# A nanobody against a Strongyloidea thrombospondin type 1 domain protein

The target is a thrombospondin type 1 domain protein from Strongyloidea nematodes, and the sequence here may be just one domain of it.

Target sequence: MGTKMKSDSAWVTWSEWSTCSDECGSCGVRRRTRICLTKFPQCTCSGDSTTIEFCNVEICRYPRTPCCYNFQVSSYYGRFACLENGPFLKRVGVN

Starting binder, a nanobody of 125 residues: DVQLVESGGGLVQPGGSLRLSCAASGRTSSTDIMGWFRQAPGKEREFVVAIIGTISLSDAVSLEGRFTISRDNAKNTVYLQINSLRPEDTAVYYCASGPPRSGRRISPSGGFYYWGQGTLVTVSS

The two are predicted to dock like this:
């Protein structure tokens, strides 16, 4: 039976976030988990049991590249940060 | 657009192993998260495992280390190694790519944008 019965299942509170797997550049990830409590084993909760987030957004220092993945150096609350899209990229003419 | 093509499914005996492949083509990025889902008959599709860069992401409660994802960036292909197969692993396995990011957060179960056609894995004695 794959149909969720709303009254027979509920998420517990999210765990604390794990420590970040890297220190800069949005290069690391952190995760938290939760458990679906069901009255019947065939019932499920909707939504994710794990949430993942890139973390430590400050740019990396030389000799590391400032940002990992496709994150770009941007201005964020008066500091440089590695974000998905930002005005710094437009200023330097990168596509 | 991204196209995903799964392969490697089939009939296996309990206790056996199987390796699924997912070849990606089109406008792909090394920063795309890629993952595997499965859907057993009469059940909702469930998250199995995902990979971003070299970091694998799994639901440890449901998998007990039997499912391993890997990526070959040169071939633009991800693999799912399934060990110690059990009858309850019988399902259609889907490859997925490119979950929408809300800033830096990833929602594996509902966030993937591109999906393959699926490959059937049947575990029976």
């Amino acid at each position: 039976m794959g149909t969720k019965m709303k009254s027979d299942s509920a998420w517990v509170t999210w765990s604390e976030w794990s420590t970040c797997s890297d220190e800069c550049g949005s290069c690391g990830v952190r995760r938290r988990t939760r458990i679906c409590l069901t009255k019947f084993p065939q019932c499920t909760c909707s939504g994710d049991s794990t949430t993942i987030e890139f973390c430590n957004v400050e740019i990396c220092r030389y000799p590391r590249t400032p940002c990992c993945y496709n994150f770009q150096v941007s201005s964020y609350y008066g500091r440089f940060a590695c974000l998905e899209n930002g005005p710094f990229l437009k200023r330097v003419g990168v596509n | 657009d991204v196209q995903l093509v799964e392969s490697g499914g089939g009939l296996v005996q309990p206790g056996g192993s199987l390796r699924l492949s997912c070849a990606a083509s089109g406008r792909t990025s090394s920063t795309d998260i890629m993952g595997w889902f499965r859907q057993a008959p009469g059940k909702e599709r469930e998250f199995v495992v995902a990979i971003i860069g070299t970091i694998s992401l799994s639901d440890a409660v449901s998998l007990e280390g039997r499912f391993t994802i890997s990526r070959d960036n040169a071939k633009n292909t991800v693999y799912l190694q399934i060990n110690s197969l059990r009858p309850e692993d019988t399902a259609v396995y889907y490859c997925a790519s490119g979950p929408p990011r809300s800033g830096r957060r990833i929602s594996p179960s509902g966030g993937f944008y591109y999906w393959g056609q699926g490959t059937l894995v049947t575990v029976s004695s």

The site on the target comprises strand residues V29 to R32 and T50 to C55, together with loop residues including W17, D48, S49, C68 to F71 and E84. Every structure here is a computed model, and every effect on binding is a prediction rather than a measurement.

At the start, the binder's CDR3 loop pairs its backbone with a target strand, binder R104 with target F54 and binder I106 with target I52. CDR2 supplies mostly hydrophobic contacts, and CDR1 reaches target Y69 and N70. Numbering is sequential along each chain and follows no antibody scheme. Each step makes substitutions in the baseline, the best binder so far.

Step 1. The variant with G103D and S109V, both in CDR3, has lower predicted affinity than the baseline. Binder S109 had hydrogen-bonded to target D48, while G103 only grazed target E84. Valine lacks serine's hydroxyl, and aspartate may be repelled by the nearby glutamate. The variant cannot be placed reliably on the target, so both explanations are conjecture. Neither substitution is kept.

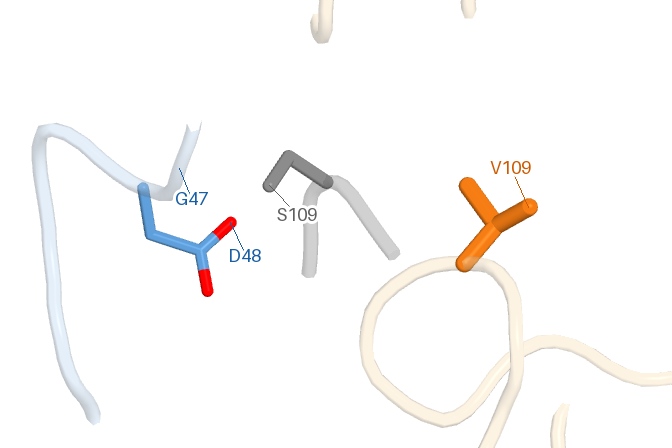
S109V overlaid on the earlier pose, with the old side chain gray, the new one orange, and target G47 and D48 blue. Here and below, any dashes link polar atoms that lie close in one sampled model; some don't hold up in repeat predictions, and the text doesn't count them.

Step 2. Were the binder to take on R105T in CDR3, the predicted result would be little change in binding. Threonine still touches target T51 but gives up target W17 and a salt bridge to target E53. The pose shifts, and binder R104 loses its salt bridge too. Removing a positive charge from beside target R32 may offset these losses. The baseline keeps R105.

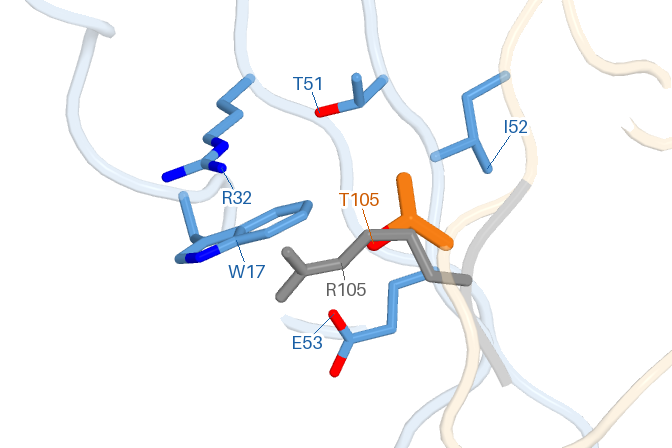
R105T with target W17, R32, T51, I52 and E53.

Step 3. With S109H, the predicted affinity of the binder falls. No dependable pose emerges, but this time position 109 is tested alone. A small hydroxyl plausibly suits the approach to target D48 better than a bulky ring, a reading consistent with the valine in step 1. Serine stays.

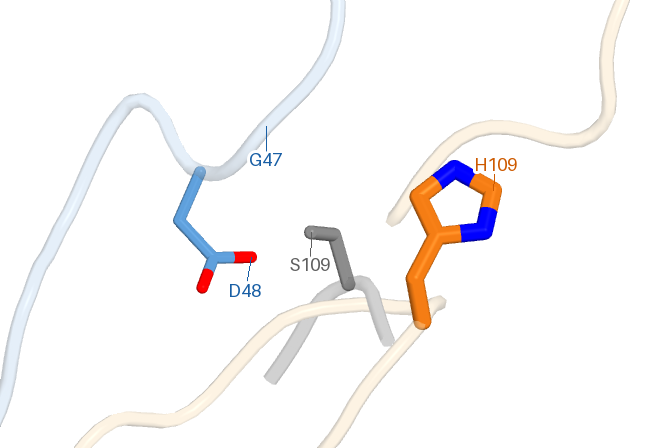
S109H overlaid on the earlier pose, beside target G47 and D48.

Step 4. The CDR2 pair I52L and L57F stands above the baseline in predicted affinity. Binder L52 keeps the contact with target F54 and also reaches target Y69, while F57 rests against target I52 as leucine did. Fuller hydrophobic packing probably outweighs the lost hydrogen bond from binder T31 to target N70, although the credit cannot be divided. Both substitutions enter the baseline.

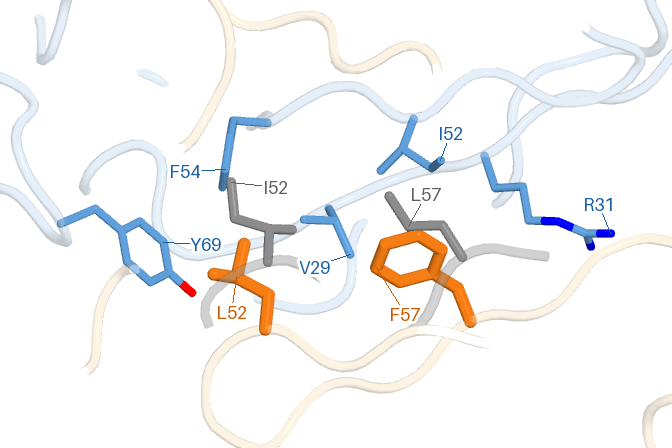
I52L and L57F with target V29, R31, I52, F54 and Y69.

Step 5. What S58Y, R104S and S107N together do to predicted binding is reduce it. In the baseline, binder S58 has a backbone hydrogen bond with target R31, and S107 bonds to target D48. Binder R104 forms a salt bridge with target E53 and lies along target F54 and V57. Serine offers neither that charge nor that reach, but with no trustworthy pose and simultaneous changes, the cause remains open. The set is discarded.

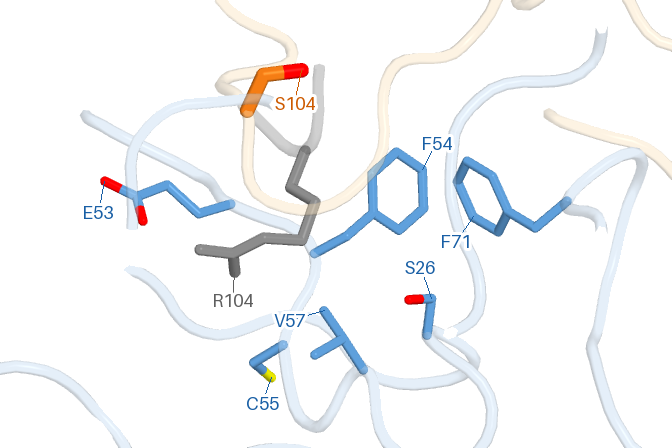
R104S with target S26, E53, F54, C55, V57 and F71.

Step 6. The variant with F57Y, D59G and R101N has far lower predicted affinity than the baseline. It adds a hydroxyl to the ring facing target I52, removes the side chain at a position bonded to target S49, and shortens a residue that now only brushes target E84. Its placement is too uncertain to show which matters, and none is retained.

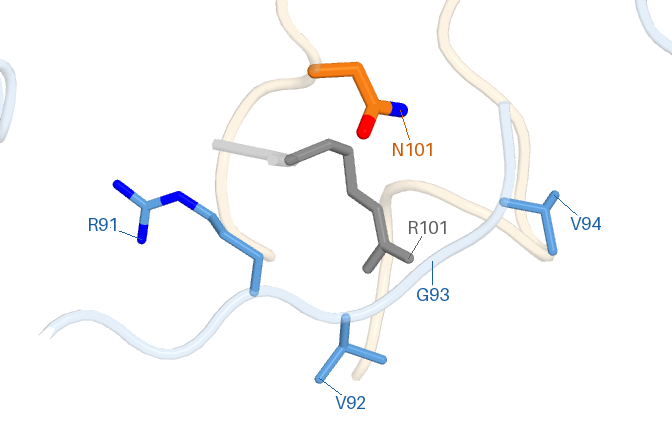
R101N overlaid on the earlier pose, with target R91, V92, G93 and V94.

Step 7. Were the binder to take on S58T, R101P and G103R, the expected result would be improved binding. In a shifted pose, binder P101 sits against target F54 and Y69 and pairs its backbone with target N70. Binder P100 gains a backbone hydrogen bond to target N70, and R104 trades its packing on target F54 and V57 for a backbone bond to target E84. Binder T58 and R103 make only glancing contact. Proline suits aromatic faces and stiffens loops, which may explain the gain, though it is not tested alone. All three carry forward.

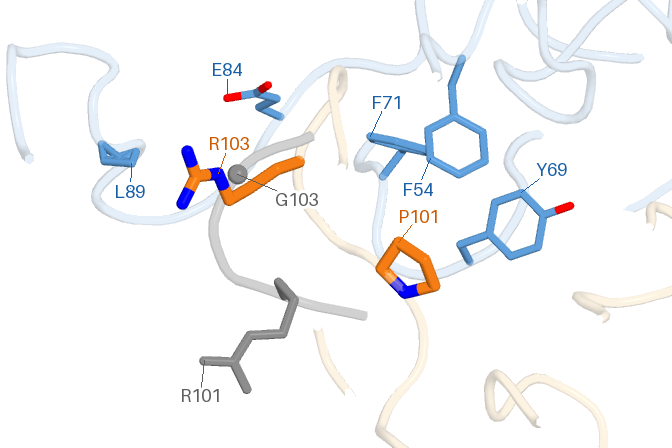
R101P and G103R, with the old binder overlaid on the new pose, among target F54, Y69, F71, E84 and L89.

Step 8. With I106T in CDR3, predicted affinity falls sharply. Binder I106 both pairs its backbone with target I52 and nestles against target I52 and F54. Threonine is similarly branched but smaller and polar, and the variant finds no convincing pose. This patch appears to need a hydrophobic partner, perhaps also to shelter the backbone pairing from water. Isoleucine stays.

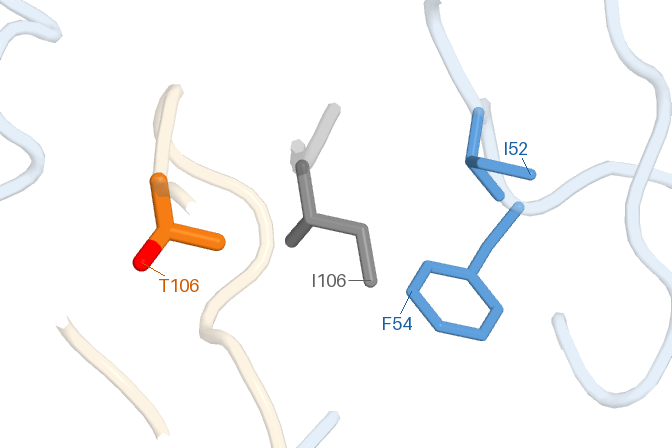
I106T overlaid on the earlier pose, with target I52 and F54.

Step 9. The pair T58S and R105K stands below the baseline in predicted affinity. Binder position 58 is marginal to the interface either way. Lysine still touches target E53 but loses arginine's salt bridge and its packing against target W17 and T51, and binder I55, S56 and P100 also lose contacts. Since threonine was tolerated at 105 in an earlier baseline, a strict need for arginine does not follow. Both substitutions are dropped.

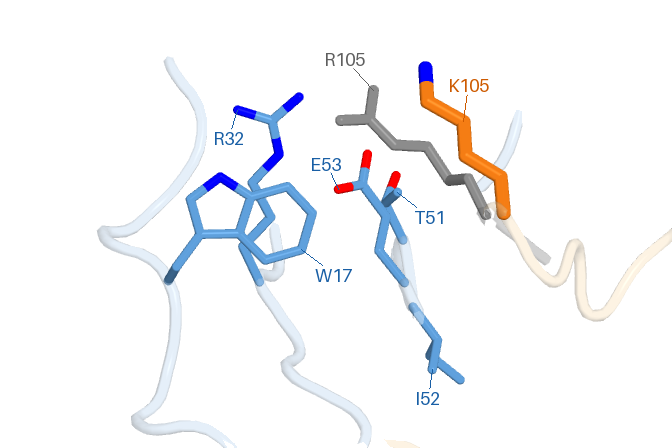
R105K with target W17, R32, T51, I52 and E53.

Step 10. What P101W and R104G do to predicted binding is reduce it greatly. Tryptophan may crowd the place proline occupies against target F54 and Y69. Glycine cannot form the salt bridge to target E53 and may loosen the backbone paired with target F54. No reliable model distinguishes these possibilities, and the baseline is unchanged.

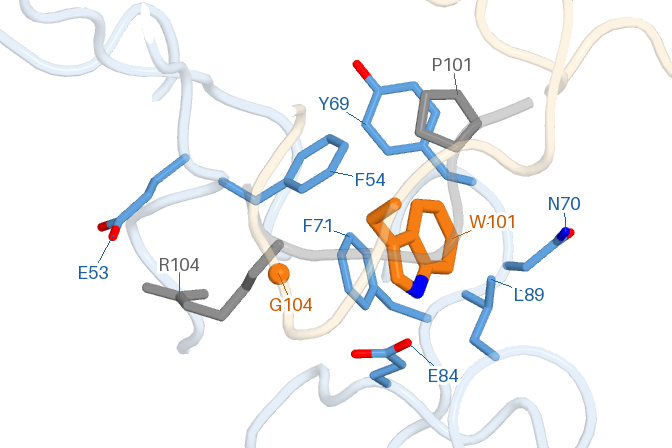
R104G and P101W with target E53, F54, Y69, N70, F71, E84 and L89.

Step 11. The CDR1 variant T31D has higher predicted affinity than the baseline. Binder T31 had by now lost any persistent contact, whereas aspartate lies against target Y69. No salt bridge appears, so the benefit may come from renewed contact with the tyrosine more than from charge pairing. D31 is adopted.

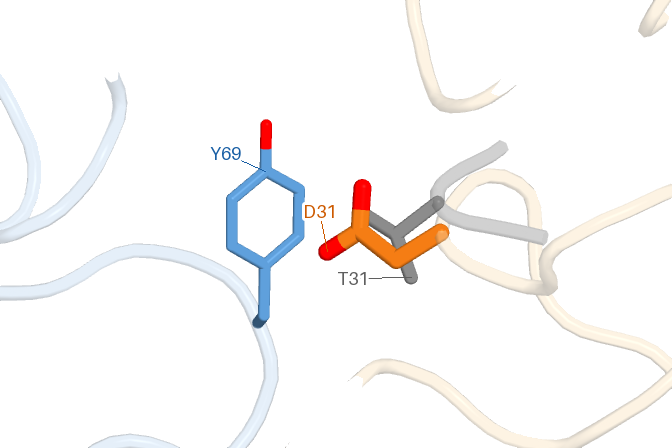
T31D with target Y69.

Step 12. Were the binder to take on L52V, the predicted result would be weaker binding. Valine still touches target F54 and Y69, and binder S109 even gains a hydrogen bond to target D48, so the contacts alone do not explain the loss. Leucine, branching farther from the backbone, may fit the rings more closely. It remains in place.

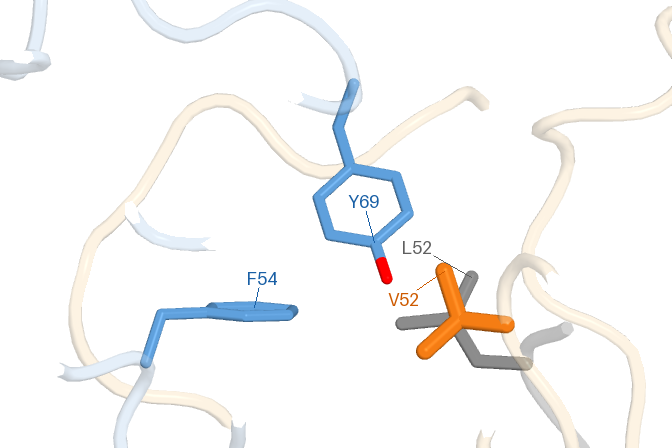
L52V with target F54 and Y69.

Step 13. With G53R in CDR2, predicted affinity rises. Glycine made no lasting contact, while arginine stretches to target C68 and Y69. It finds no acidic partner, which suggests that its long side chain serves mainly as packing surface. R53 joins the baseline.

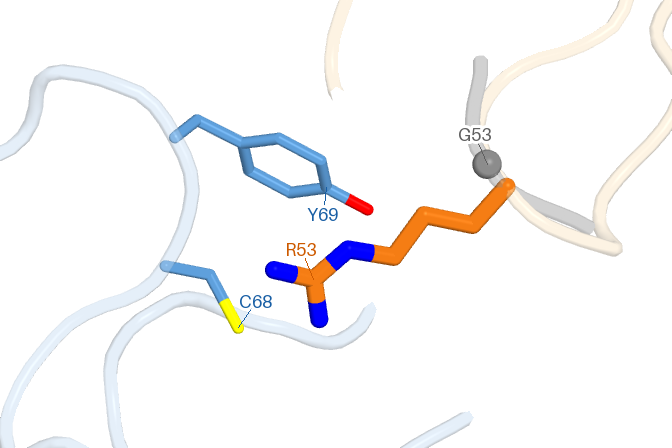
G53R with target C68 and Y69.

Step 14. P108V in CDR3 leaves predicted affinity diminished against the baseline. Proline touches target T50 and I52, and valine only the latter. The smaller footprint, perhaps with a less constrained backbone, is the likely cost. Proline is retained.

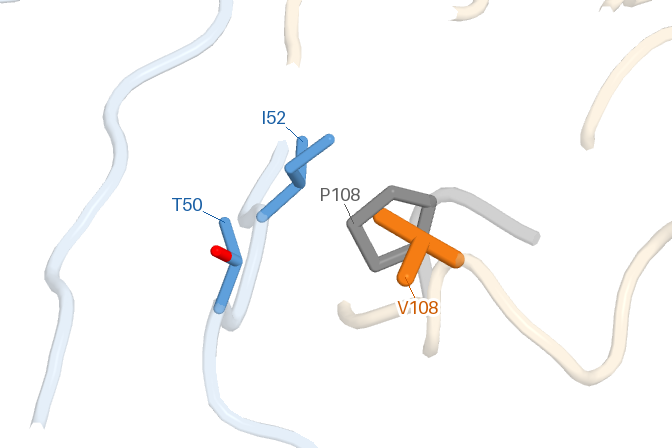
P108V with target T50 and I52.

Step 15. What G98A does to predicted binding is essentially nothing. Neither residue at this CDR3 position holds contact with the target, and the added methyl seems tolerated even though binder R53 slips away from target C68. The baseline keeps glycine.

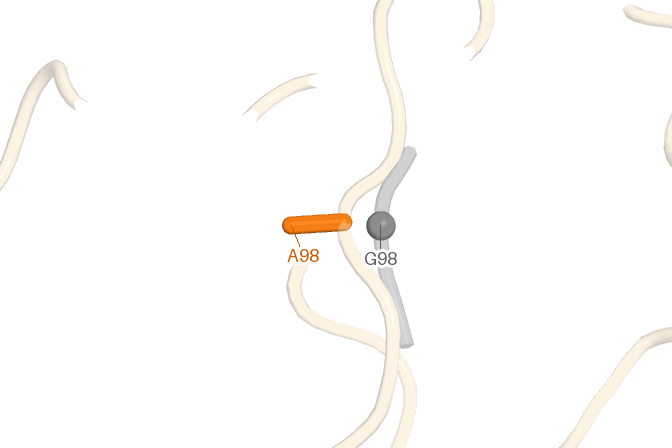
G98A, with no target residue near enough to draw.

Step 16. The CDR3 variant P99G has lower predicted affinity than the baseline. Neither residue engages the target steadily, yet binder R53 loses target C68, P100 loses target Y69, and S56 loses its backbone bond to target R31. New contacts from binder S107 and S109 to target D48 apparently fail to compensate. Proline probably holds the loop in shape for its neighbors, and it stays.

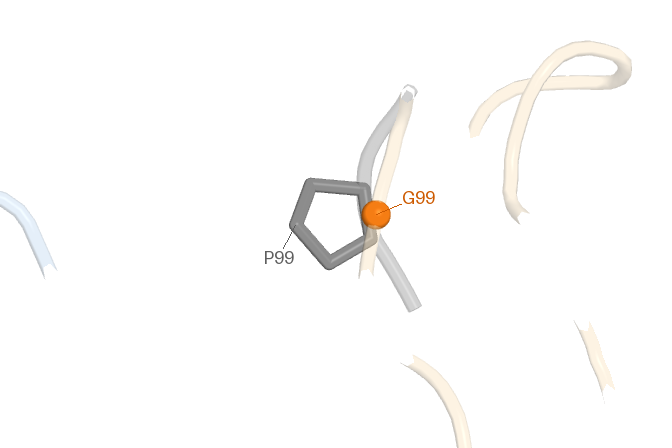
P99G, with no target residue close enough to show.

Step 17. Were the binder to take on F112Y in CDR3, predicted binding would be about the same. Neither ring settles against the target, so the hydroxyl has no evident partner there. Around target N70, binder S102 gains packing as P100 loses a backbone hydrogen bond. The substitution is not carried forward.

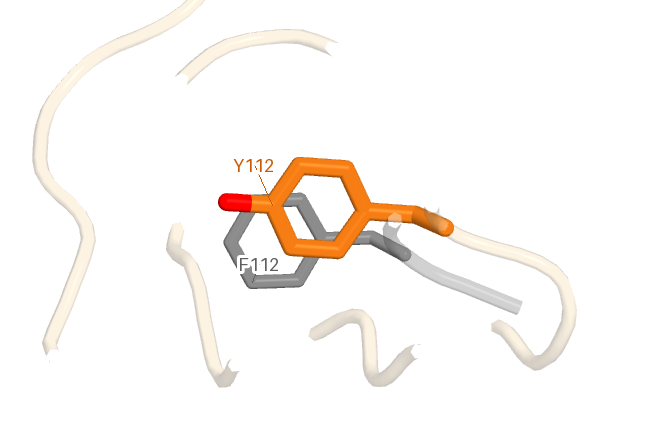
F112Y, with no target residue within drawing range.

Step 18. With S102Y in CDR3, predicted affinity stays about where it was. Serine only skims the surface, whereas tyrosine lies against target N70, F88 and L89 and pairs its backbone with target N85. Binder P99 and P100 gain packing too, but R104 loses a hydrogen bond to the backbone of target F54. Gains at the rim may be cancelled by this loss at the center. Serine remains.

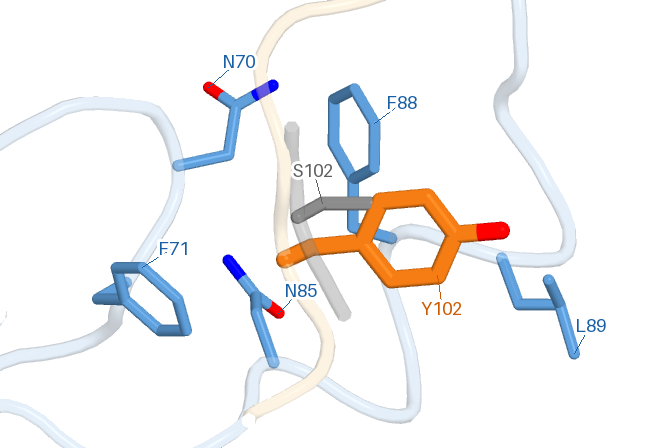
S102Y with target N70, F71, N85, F88 and L89.

Step 19. The CDR2 pair F57Y and D59I stands far below the baseline in predicted affinity. The ring at binder 57 leaves target I52 for target S21, and I59 takes over the vacated contact. Binder I55 and S56 lose their hold on target V29 and R31, respectively. A hydroxyl may be unwelcome on this hydrophobic patch, but as in step 6, binder D59 changes too, so tyrosine cannot be singled out. Neither substitution is kept.

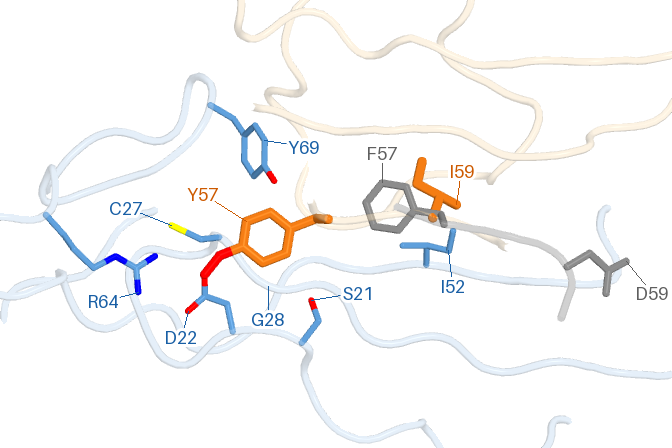
F57Y and D59I, with the old binder overlaid on the new pose, among target S21, D22, C27, G28, I52, R64 and Y69.

The best design is the baseline reached at step 13, carrying T31D, I52L, G53R, L57F, S58T, R101P and G103R. Its predicted binding is far better than that of the starting nanobody, and its interface is modeled with moderate confidence.

Final sequence: DVQLVESGGGLVQPGGSLRLSCAASGRTSSDDIMGWFRQAPGKEREFVVAILRTISFTDAVSLEGRFTISRDNAKNTVYLQINSLRPEDTAVYYCASGPPPSRRRISPSGGFYYWGQGTLVTVSS

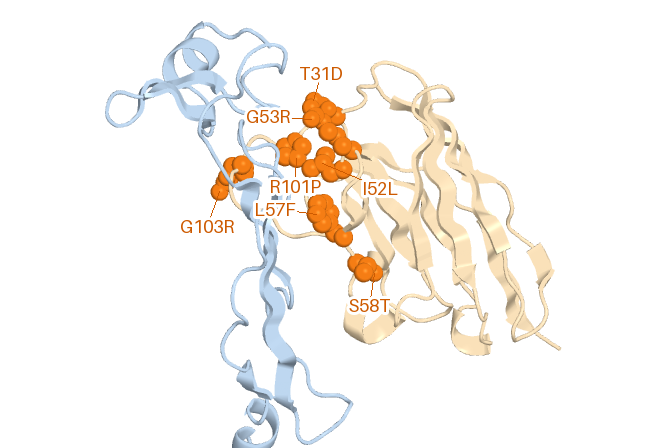
The final complex, with the target pale blue, the binder pale orange and the side chains that differ from the start as orange spheres.

The predictions favor a binder that pairs its CDR3 backbone with target I52 and F54 and covers their side chains with hydrophobic ones. Binder I106 is the clearest case, accompanied by L52, F57 and P108. Arginines at binder 104 and 105 meet target E53, although 105 tolerates threonine and 104 is never changed alone. Around target Y69, the models favor leucine at binder 52, a long side chain such as arginine at 53, aspartate at 31 and, less certainly, proline at 101.

The same predictions argue against a small polar residue at binder 106, a shorter one at 52, a bulky one at 109, loss of the prolines at 99 or 108, and tyrosine at 57 combined with replacement of D59. Extra contact at the rim does not by itself raise predicted affinity. The favored designs keep the strand pairing while drawing more of the binder around target Y69.